# Designing a minibinder for a DUF4878 domain-containing protein

The target is a DUF4878 domain-containing protein from a candidate division WOR-3 bacterium.

Target sequence: MRRLILSLLLISIVGCPREKKKEPEKISAYGLTLTKNSPPKEVAGLLIKGLDNEDESLLVRLVAIKYEMREVEEILKSFSKRLTPERVASLTASGWLLTYSFFLPGKTRIEEERIEGDSAYVYARGEKRDGRMKTLEVKMVREDGWWKVTAGLKEED

Starting binder sequence: MTREEAAEALLAEANRRIDAGDFSPRNRRRLHRAVRVSRMLGPNAMDLLLGILDGFANNPDFFTERERGLLRRIIRKMKGLYEAAEAALA

Structure prediction before any mutation:
Amino acid sequence: MRRLILSLLLISIVGCPREKKKEPEKISAYGLTLTKNSPPKEVAGLLIKGLDNEDESLLVRLVAIKYEMREVEEILKSFSKRLTPERVASLTASGWLLTYSFFLPGKTRIEEERIEGDSAYVYARGEKRDGRMKTLEVKMVREDGWWKVTAGLKEED
Amino acid sequence: MTREEAAEALLAEANRRIDAGDFSPRNRRRLHRAVRVSRMLGPNAMDLLLGILDGFANNPDFFTERERGLLRRIIRKMKGLYEAAEAALA
């Protein structure tokens, strides 16, 4: 499924005019509030709520956009001039909703986090429509003091 | 008709067929999102959309077997329309 997200990014053609926006000090939704000091588990908790509620605009705000822009530019040099940070974040969030919104809403638990320097892993365990339990591995990086979610979510059995 | 206009017409037709299908509300939203994402590719939108729909037609995590059957029928029809549009633009 990372290939689907990368494929979406690869063939994007024309972006809207870029607008610079200041990063807000807080991200609040669904009864949760994130700040720069929020731990990876809280960010993953809000990610799950965004997936459950199909809230693309919230998910866009959780994307590790600096990390993803470096990945895209390295892989897609011939196309990188057309991919604004805003478009990359939107495609990433949409890809998550197309690929990883398979848990029954409200049934997913955030499990233990592992922090490895400026990277972190959080495991979310939930129930799919057919009753099978699955774990979603959420890889995060620290950007400007915030824990942000990288595009490469991974489904584990 | 330009390639962009042809692509948009095909995306609109895909949305109509999705709306006519007996998909769950959540799955209908998922399919409309696939169309919205594909639209971002302009004239290449149908290549992406058909790839996404094919993936869904083989994914029991999201769609019941009946819904996957509906998807396969939509995919076949949209492929035919896409080929006809490509021939008309040649």

Every structure and binding outcome here comes from computation, and none has been measured.

## The binder's second helix

The first variant puts glutamine in place of Arg33 and methionine in place of Ala34 in the binder's helix 2. In silico, its affinity falls far below that of the starting design, which stays the running best. Arg33 forms a salt bridge with the target's Glu56 and lies against its Leu97 and Leu98, while Ala34 only grazes Leu98. The variant cannot be placed reliably on the target. Lost charge and added bulk are both plausible causes, and the paired edits do not separate them.

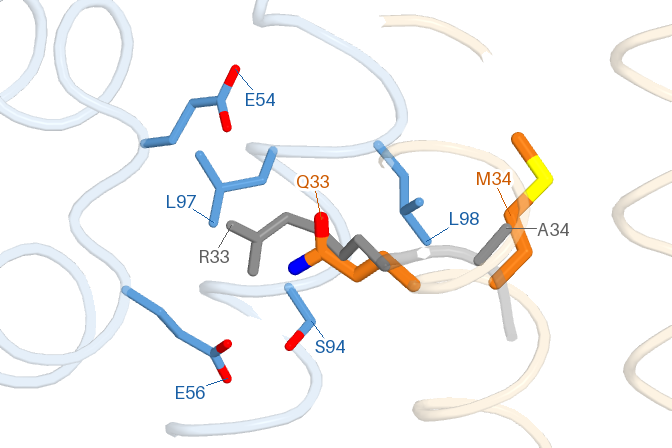
Glutamine in place of Arg33 and methionine in place of Ala34, near the target's Glu56, Leu97 and Leu98, with old side chains gray, new ones orange and target residues blue. The close-ups each come from a single predicted structure, whose polar contacts are dashed; only those that persist from model to model count as bonds in the text.

Introducing lysine in place of the binder's Arg26 decreases its predicted affinity. This helix 2 arginine pairs with the target's Glu54, hydrogen-bonds to the backbone of Ser101 and Phe103, and rests on Pro105. With lysine, the binding geometry becomes uncertain. Positive charge alone seems insufficient, perhaps because a single amino group cannot bridge several acceptors as arginine's broad guanidinium group does.

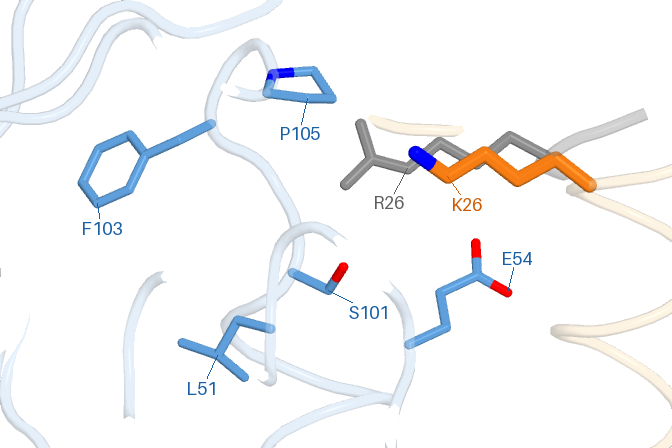
Lysine in place of Arg26, beside the target's Glu54, Ser101, Phe103 and Pro105.

When tryptophan in place of Arg26 is introduced into the running best, modelled binding is essentially unchanged. The arginine's contacts disappear and the binder shifts, with the indole lying against the target's Phe102 and Arg129. The binder's Arg30 gains a hydrogen bond to the target's Leu98 backbone and loses one to Ser101, while binder Met40 and Leu48 leave target Arg87 and Leu8, respectively. New aromatic packing may offset the losses, but the edit is not carried forward.

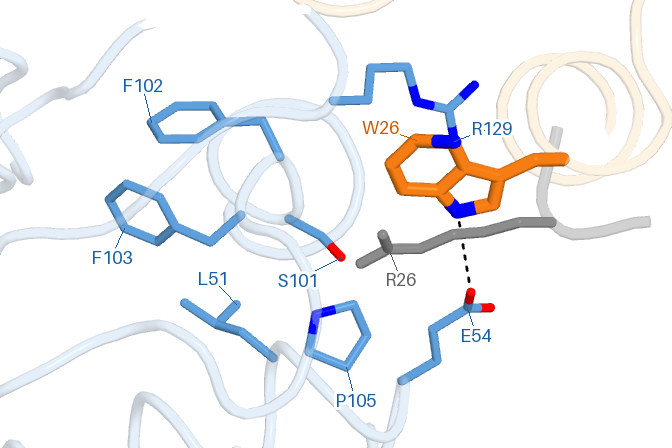
Tryptophan in place of Arg26, with the target's Glu54, Phe102, Pro105 and Arg129.

## Helices 2 and 3 and the adjoining loop

With glutamine in place of Met40 and tryptophan in place of Asp61, the design is expected to be a far inferior binder. Met40, in helix 2, packs against the target's Arg87 and Leu91. Asp61, in the loop after helix 3, forms salt bridges with the target's Lys128 and Arg132, although the acidic Asp130 and Glu155 are also close. No dependable complex emerges for the variant. Tryptophan cannot make those salt bridges, but either edit could be responsible on this evidence.

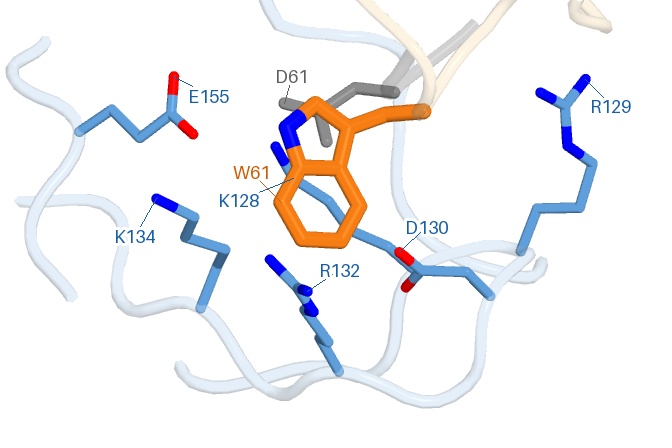
Tryptophan in place of Asp61, among the target's Lys128, Asp130, Arg132 and Glu155.

Two changes are made to the binder: serine in place of Ala6 and tyrosine in place of Phe56. The predicted outcome is a large improvement, and this variant becomes the running best. Position 6, in helix 1, makes no lasting target contact with either residue. In helix 3, Phe56 packs against the target's Leu98, and tyrosine keeps that packing while adding a hydrogen bond to the Leu98 backbone. Nearby, the binder's Phe62 loses touch with Leu98 and Ser101. The new hydrogen bond is an attractive explanation, since a hydroxyl can fix the ring against the main chain, but a contribution from Ser6 cannot be excluded.

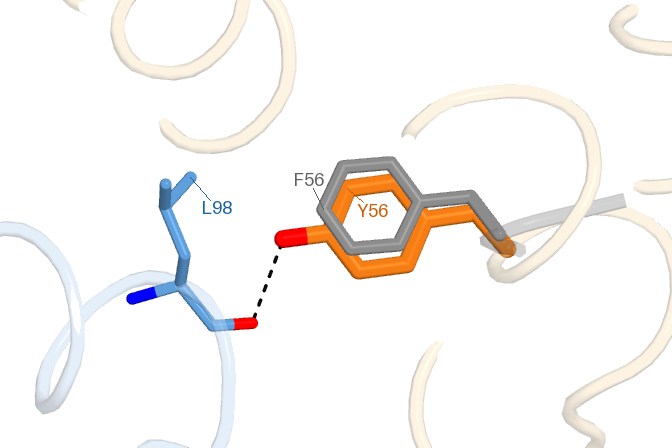
Tyrosine in place of Phe56, next to the target's Leu98.

The next variant has leucine in place of the binder's Phe62, and its computed affinity declines relative to the running best. From the loop, Phe62 covers both Thr99 and Phe102 of the target, whereas leucine reaches only Phe102. The binder's Asp61 also comes close to the target's like-charged Asp130. The smaller, branched side chain probably fills this spot less well than a flat ring.

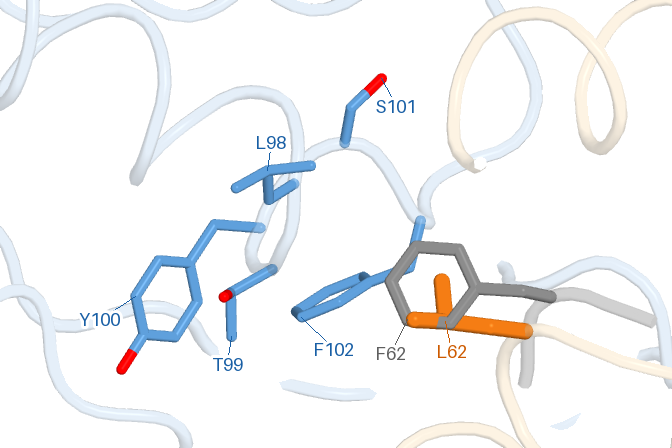
Leucine in place of Phe62, by the target's Thr99 and Phe102.

Introducing tyrosine in place of the binder's Arg26 sharply decreases its predicted affinity. The links to the target's Glu54, Ser101, Phe103 and Pro105 give way to packing on Arg129 alone. The binder shifts, and the backbones of its Pro60 and Phe63 lose their hydrogen bonds to Arg129, although its Arg68 no longer sits near that like charge. Unlike tryptophan in the earlier background, tyrosine does not reach the target's Phe102, which may be why it fails to compensate.

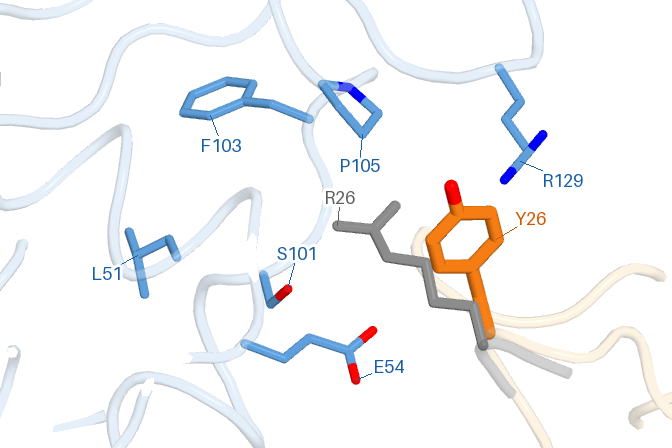
Tyrosine in place of Arg26, with the target's Glu54, Ser101, Phe103 and Arg129.

When tyrosine in place of Arg29 and phenylalanine in place of Tyr56 are introduced into the running best, modelled binding is greatly weakened. The binder's Arg29, in helix 2, lies against the target's Glu54 and forms a salt bridge with it, while Tyr56 hydrogen-bonds to the target's Leu98 backbone. The edits remove the charge from one and the hydroxyl from the other, and the prediction settles on no clear arrangement. Their separate costs are unknown.

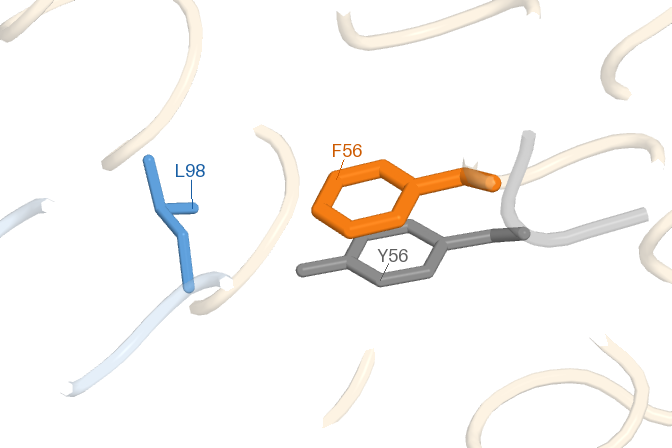
Phenylalanine in place of Tyr56, next to the target's Leu98.

With tryptophan in place of Phe62, the design is predicted to be a much poorer binder. Phe62 rests on the target's Thr99 and Phe102, but the tryptophan variant has no trustworthy placement from which to read contacts. Together with the leucine result, this suggests a site sensitive to size and shape, where leucine covers too little and an indole may be too large.

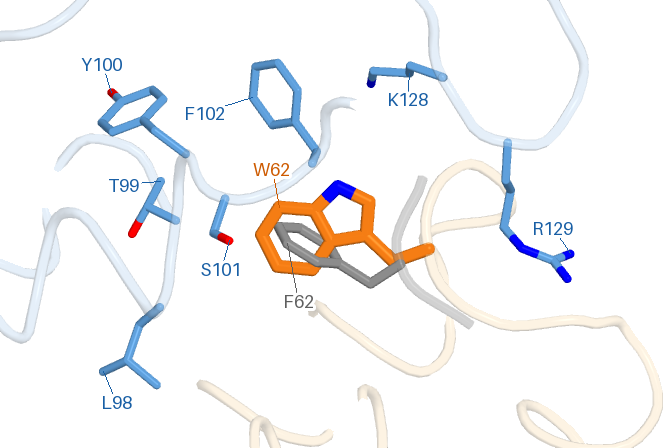
Tryptophan in place of Phe62, near the target's Thr99, Phe102, Lys128 and Arg129.

A single change is made to the binder: glutamine in place of Met40. The computed outcome is an improvement, and the variant becomes the running best. Methionine only packs against the target's Arg87 and Leu91. Glutamine keeps the Leu91 contact and hydrogen-bonds to Arg87 through both its side chain and its backbone. A neutral amide seems well suited to a spot that is partly charged and partly hydrophobic. The result also points to Trp61 as the likelier problem in the earlier pair, although the background has since changed.

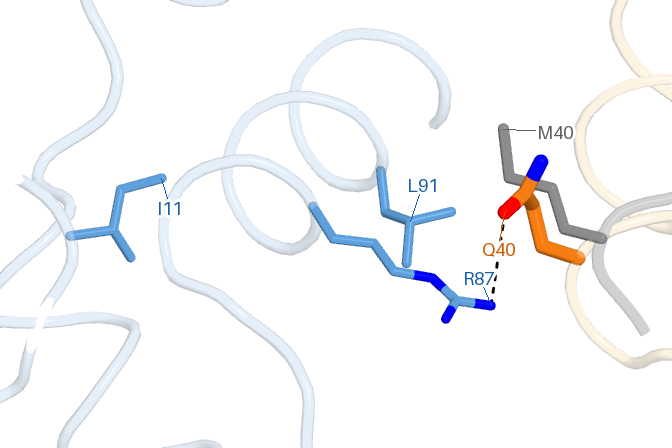
Glutamine in place of Met40, beside the target's Arg87 and Leu91.

Another variant carries leucine in place of Tyr56 and leucine in place of Phe62. In silico, its affinity declines relative to the running best. The binder's Leu56 makes no hydrogen bond to the target's Leu98 and scarcely reaches it, while Leu62 again keeps Phe102 but loses Thr99. The binder's Val37 also leaves Leu98, whereas its Arg30 gains packing there and hydrogen bonds to the backbone of Leu97 and Leu98. These gains apparently do not replace the two rings. Since Leu62 is unfavorable alone, the share due to Leu56 is unclear.

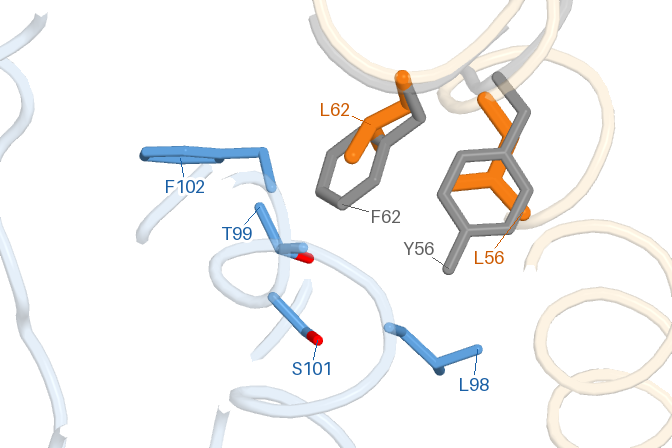
Leucine in place of both Tyr56 and Phe62, with the old binder overlaid on the new pose near the target's Leu98, Thr99 and Phe102.

## Positions away from the contact surface

Introducing glutamate in place of Gly21, phenylalanine in place of Leu50 and serine in place of Asn58 increases the binder's predicted affinity. All three are carried forward in the new running best. Position 21 lies in a loop and the others in helix 3, and none touches the target consistently before or after. The contacts do not explain the gain. An effect on the binder's own fold is possible, but no single edit can be credited.

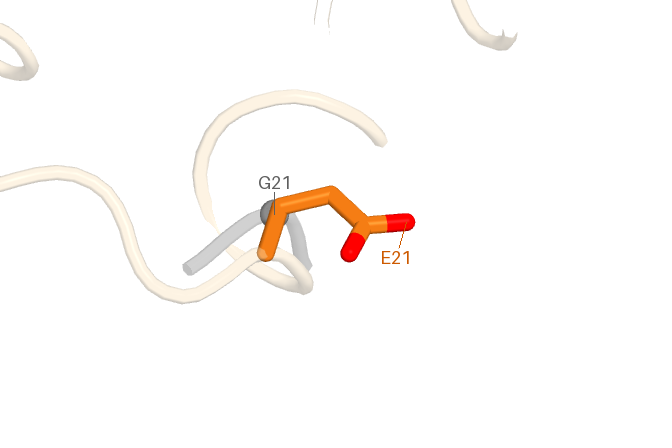
Glutamate in place of Gly21, with no target residue near enough to show.

When aspartate in place of Asn44 and histidine in place of Tyr82 are introduced into the running best, predicted binding stays about the same. Neither the binder's loop position 44 nor its helix 4 position 82 has a persistent target contact in either form. That fits the neutral outcome, and the edits are not kept.

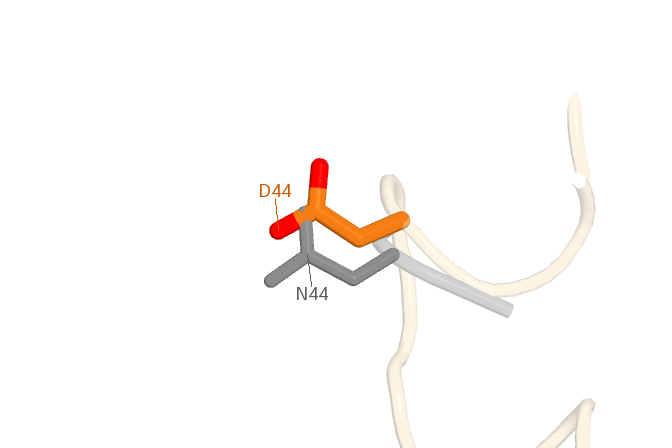
Aspartate in place of Asn44, with no target residue within drawing range.

## Facing the target's Arg87, Leu98, Glu54 and Arg129

With methionine in place of Gln40 and isoleucine in place of Tyr56, the design is expected to be a markedly inferior binder. In the running best, Gln40 holds the target's Arg87 through a backbone hydrogen bond, whereas methionine only packs on Leu91. Isoleucine merely brushes the target's Leu98 and has no hydroxyl to bond with it. The binder's Arg26 gains a hydrogen bond to target Ser101 as Arg30 loses one, and its Asp61 gains a salt bridge with target Lys134. Both edits remove a hydrogen bond, so both may contribute to the decline.

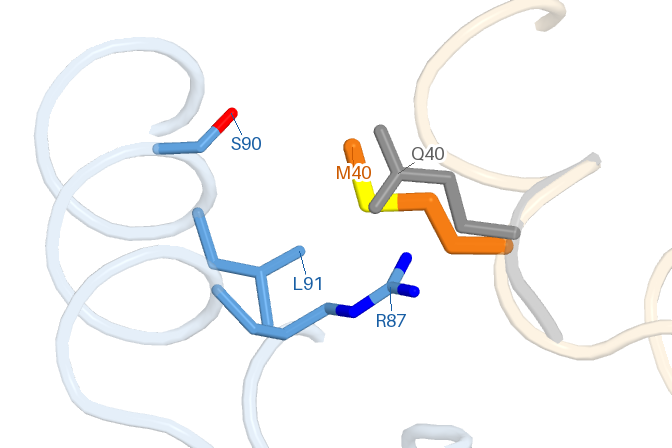
Methionine in place of Gln40, with the old binder overlaid on the new pose beside the target's Arg87, Ser90 and Leu91.

One change is made to the binder: arginine in place of Gln40. The modelled outcome for binding is a decline. Arginine hydrogen-bonds to the target's Ser90 and packs on Leu91, but the backbone bond to Arg87 is gone. Like methionine, it lacks that bond, which suggests that engaging Arg87 matters more than adding other contacts. A positive charge may also be unwelcome so near the target's arginine.

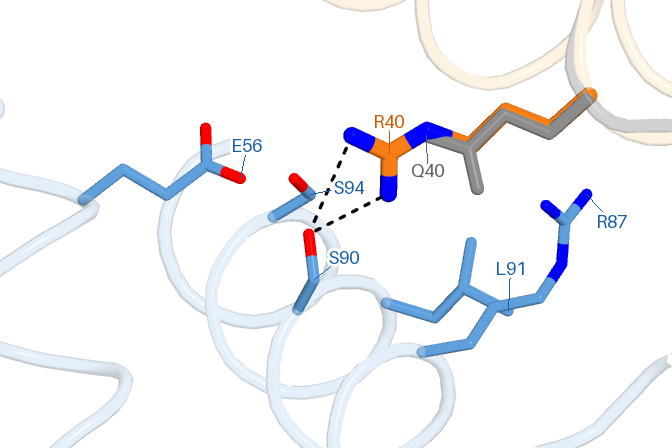
Arginine in place of Gln40, near the target's Arg87, Ser90 and Leu91.

A variant with methionine in place of the binder's Arg26 has a computed affinity far below that of the running best. Methionine makes only glancing contact with the target's Glu54, replacing neither the salt bridge nor the hydrogen bonds to the Ser101 and Phe103 backbone. The hydrogen bond to target Arg129 also passes from the backbone of binder Pro60 to that of Phe62. A long, flexible chain seems to offer little here without arginine's polar head or tryptophan's broad ring.

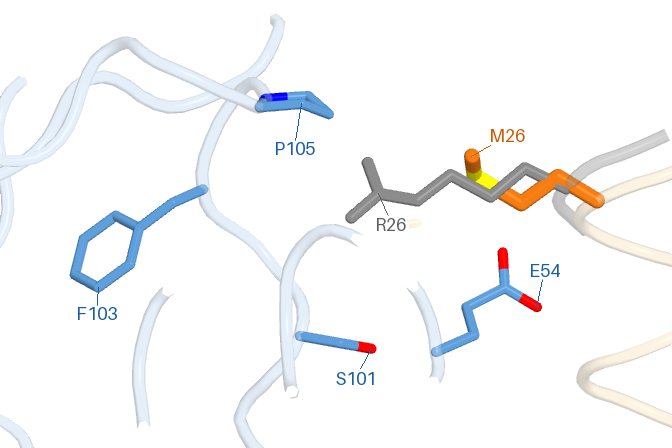
Methionine in place of Arg26, with the target's Glu54, Ser101, Phe103 and Pro105.

Introducing serine in place of Tyr56 and aspartate in place of Phe63 greatly decreases the binder's predicted affinity. Tyr56 both packs on and hydrogen-bonds to the target's Leu98, while Phe63, in the loop, only skims Arg129. The variant's position on the target is unresolved. Serine keeps a hydroxyl but is probably too short to reach Leu98, and a charge at position 63 could unsettle the loop. The two effects cannot be told apart.

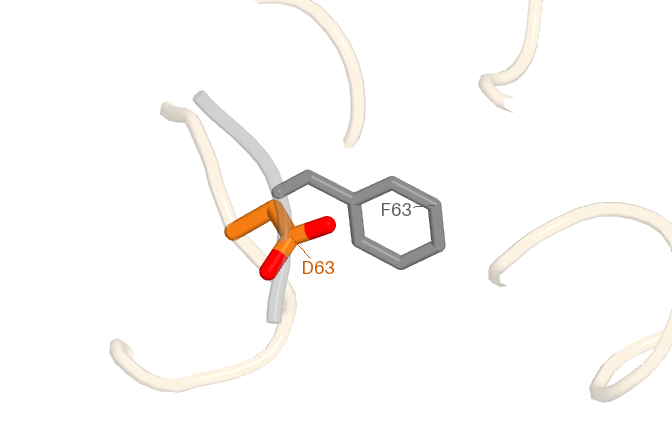
Aspartate in place of Phe63, with no target residue close enough to appear.

## What the target wants from a binder

The best design overall carries Ser6, Glu21, Gln40, Phe50, Tyr56 and Ser58. It is predicted to bind far better than the starting design, with a confidently modelled interface.

Final binder sequence: MTREESAEALLAEANRRIDAEDFSPRNRRRLHRAVRVSRQLGPNAMDLLFGILDGYASNPDFFTERERGLLRRIIRKMKGLYEAAEAALA

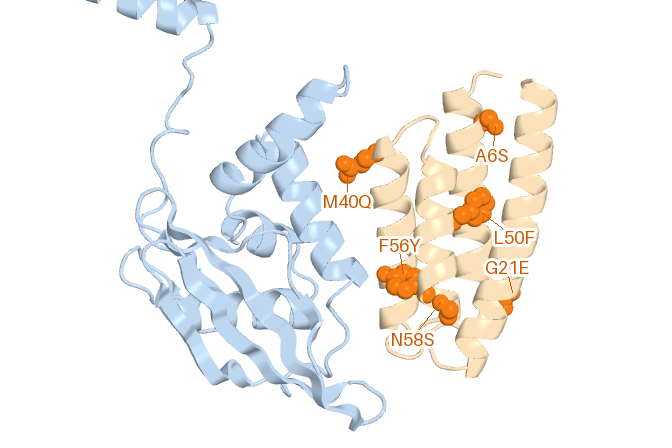
The final complex, with the target pale blue, the binder pale orange and side chains that differ from the start as orange spheres.

The predictions favor a row of arginines along the binder's helix 2. Arg26 and Arg29 pair with the target's Glu54, Arg33 pairs with Glu56, and Arg26 and Arg30 hydrogen-bond to the target's backbone around Ser101. Position 26 is the best tested: lysine, tyrosine and methionine all lower predicted affinity, and tryptophan only breaks even in a shifted pose. Farther along the helix, position 40 does best with a neutral glutamine engaging the target's Arg87, ahead of methionine or arginine.

Around the target's Leu98, the predictions favor hydrophobic cover from binder Val37 and a tyrosine at position 56 that both packs and hydrogen-bonds, although that position is only ever edited alongside others. In the following loop, they favor phenylalanine at position 62 against the target's Thr99 and Phe102. The best design also keeps the backbone bond from binder Pro60 to target Arg129, and the salt bridges from binder Asp61 to target Lys128 and Arg132.

On these predictions, the edits to avoid are those that remove the charged pairings, strip the ring or hydroxyl from position 56, or make position 62 smaller or larger. Positions outside the interface can also affect modelled binding, in ways the contacts do not reveal.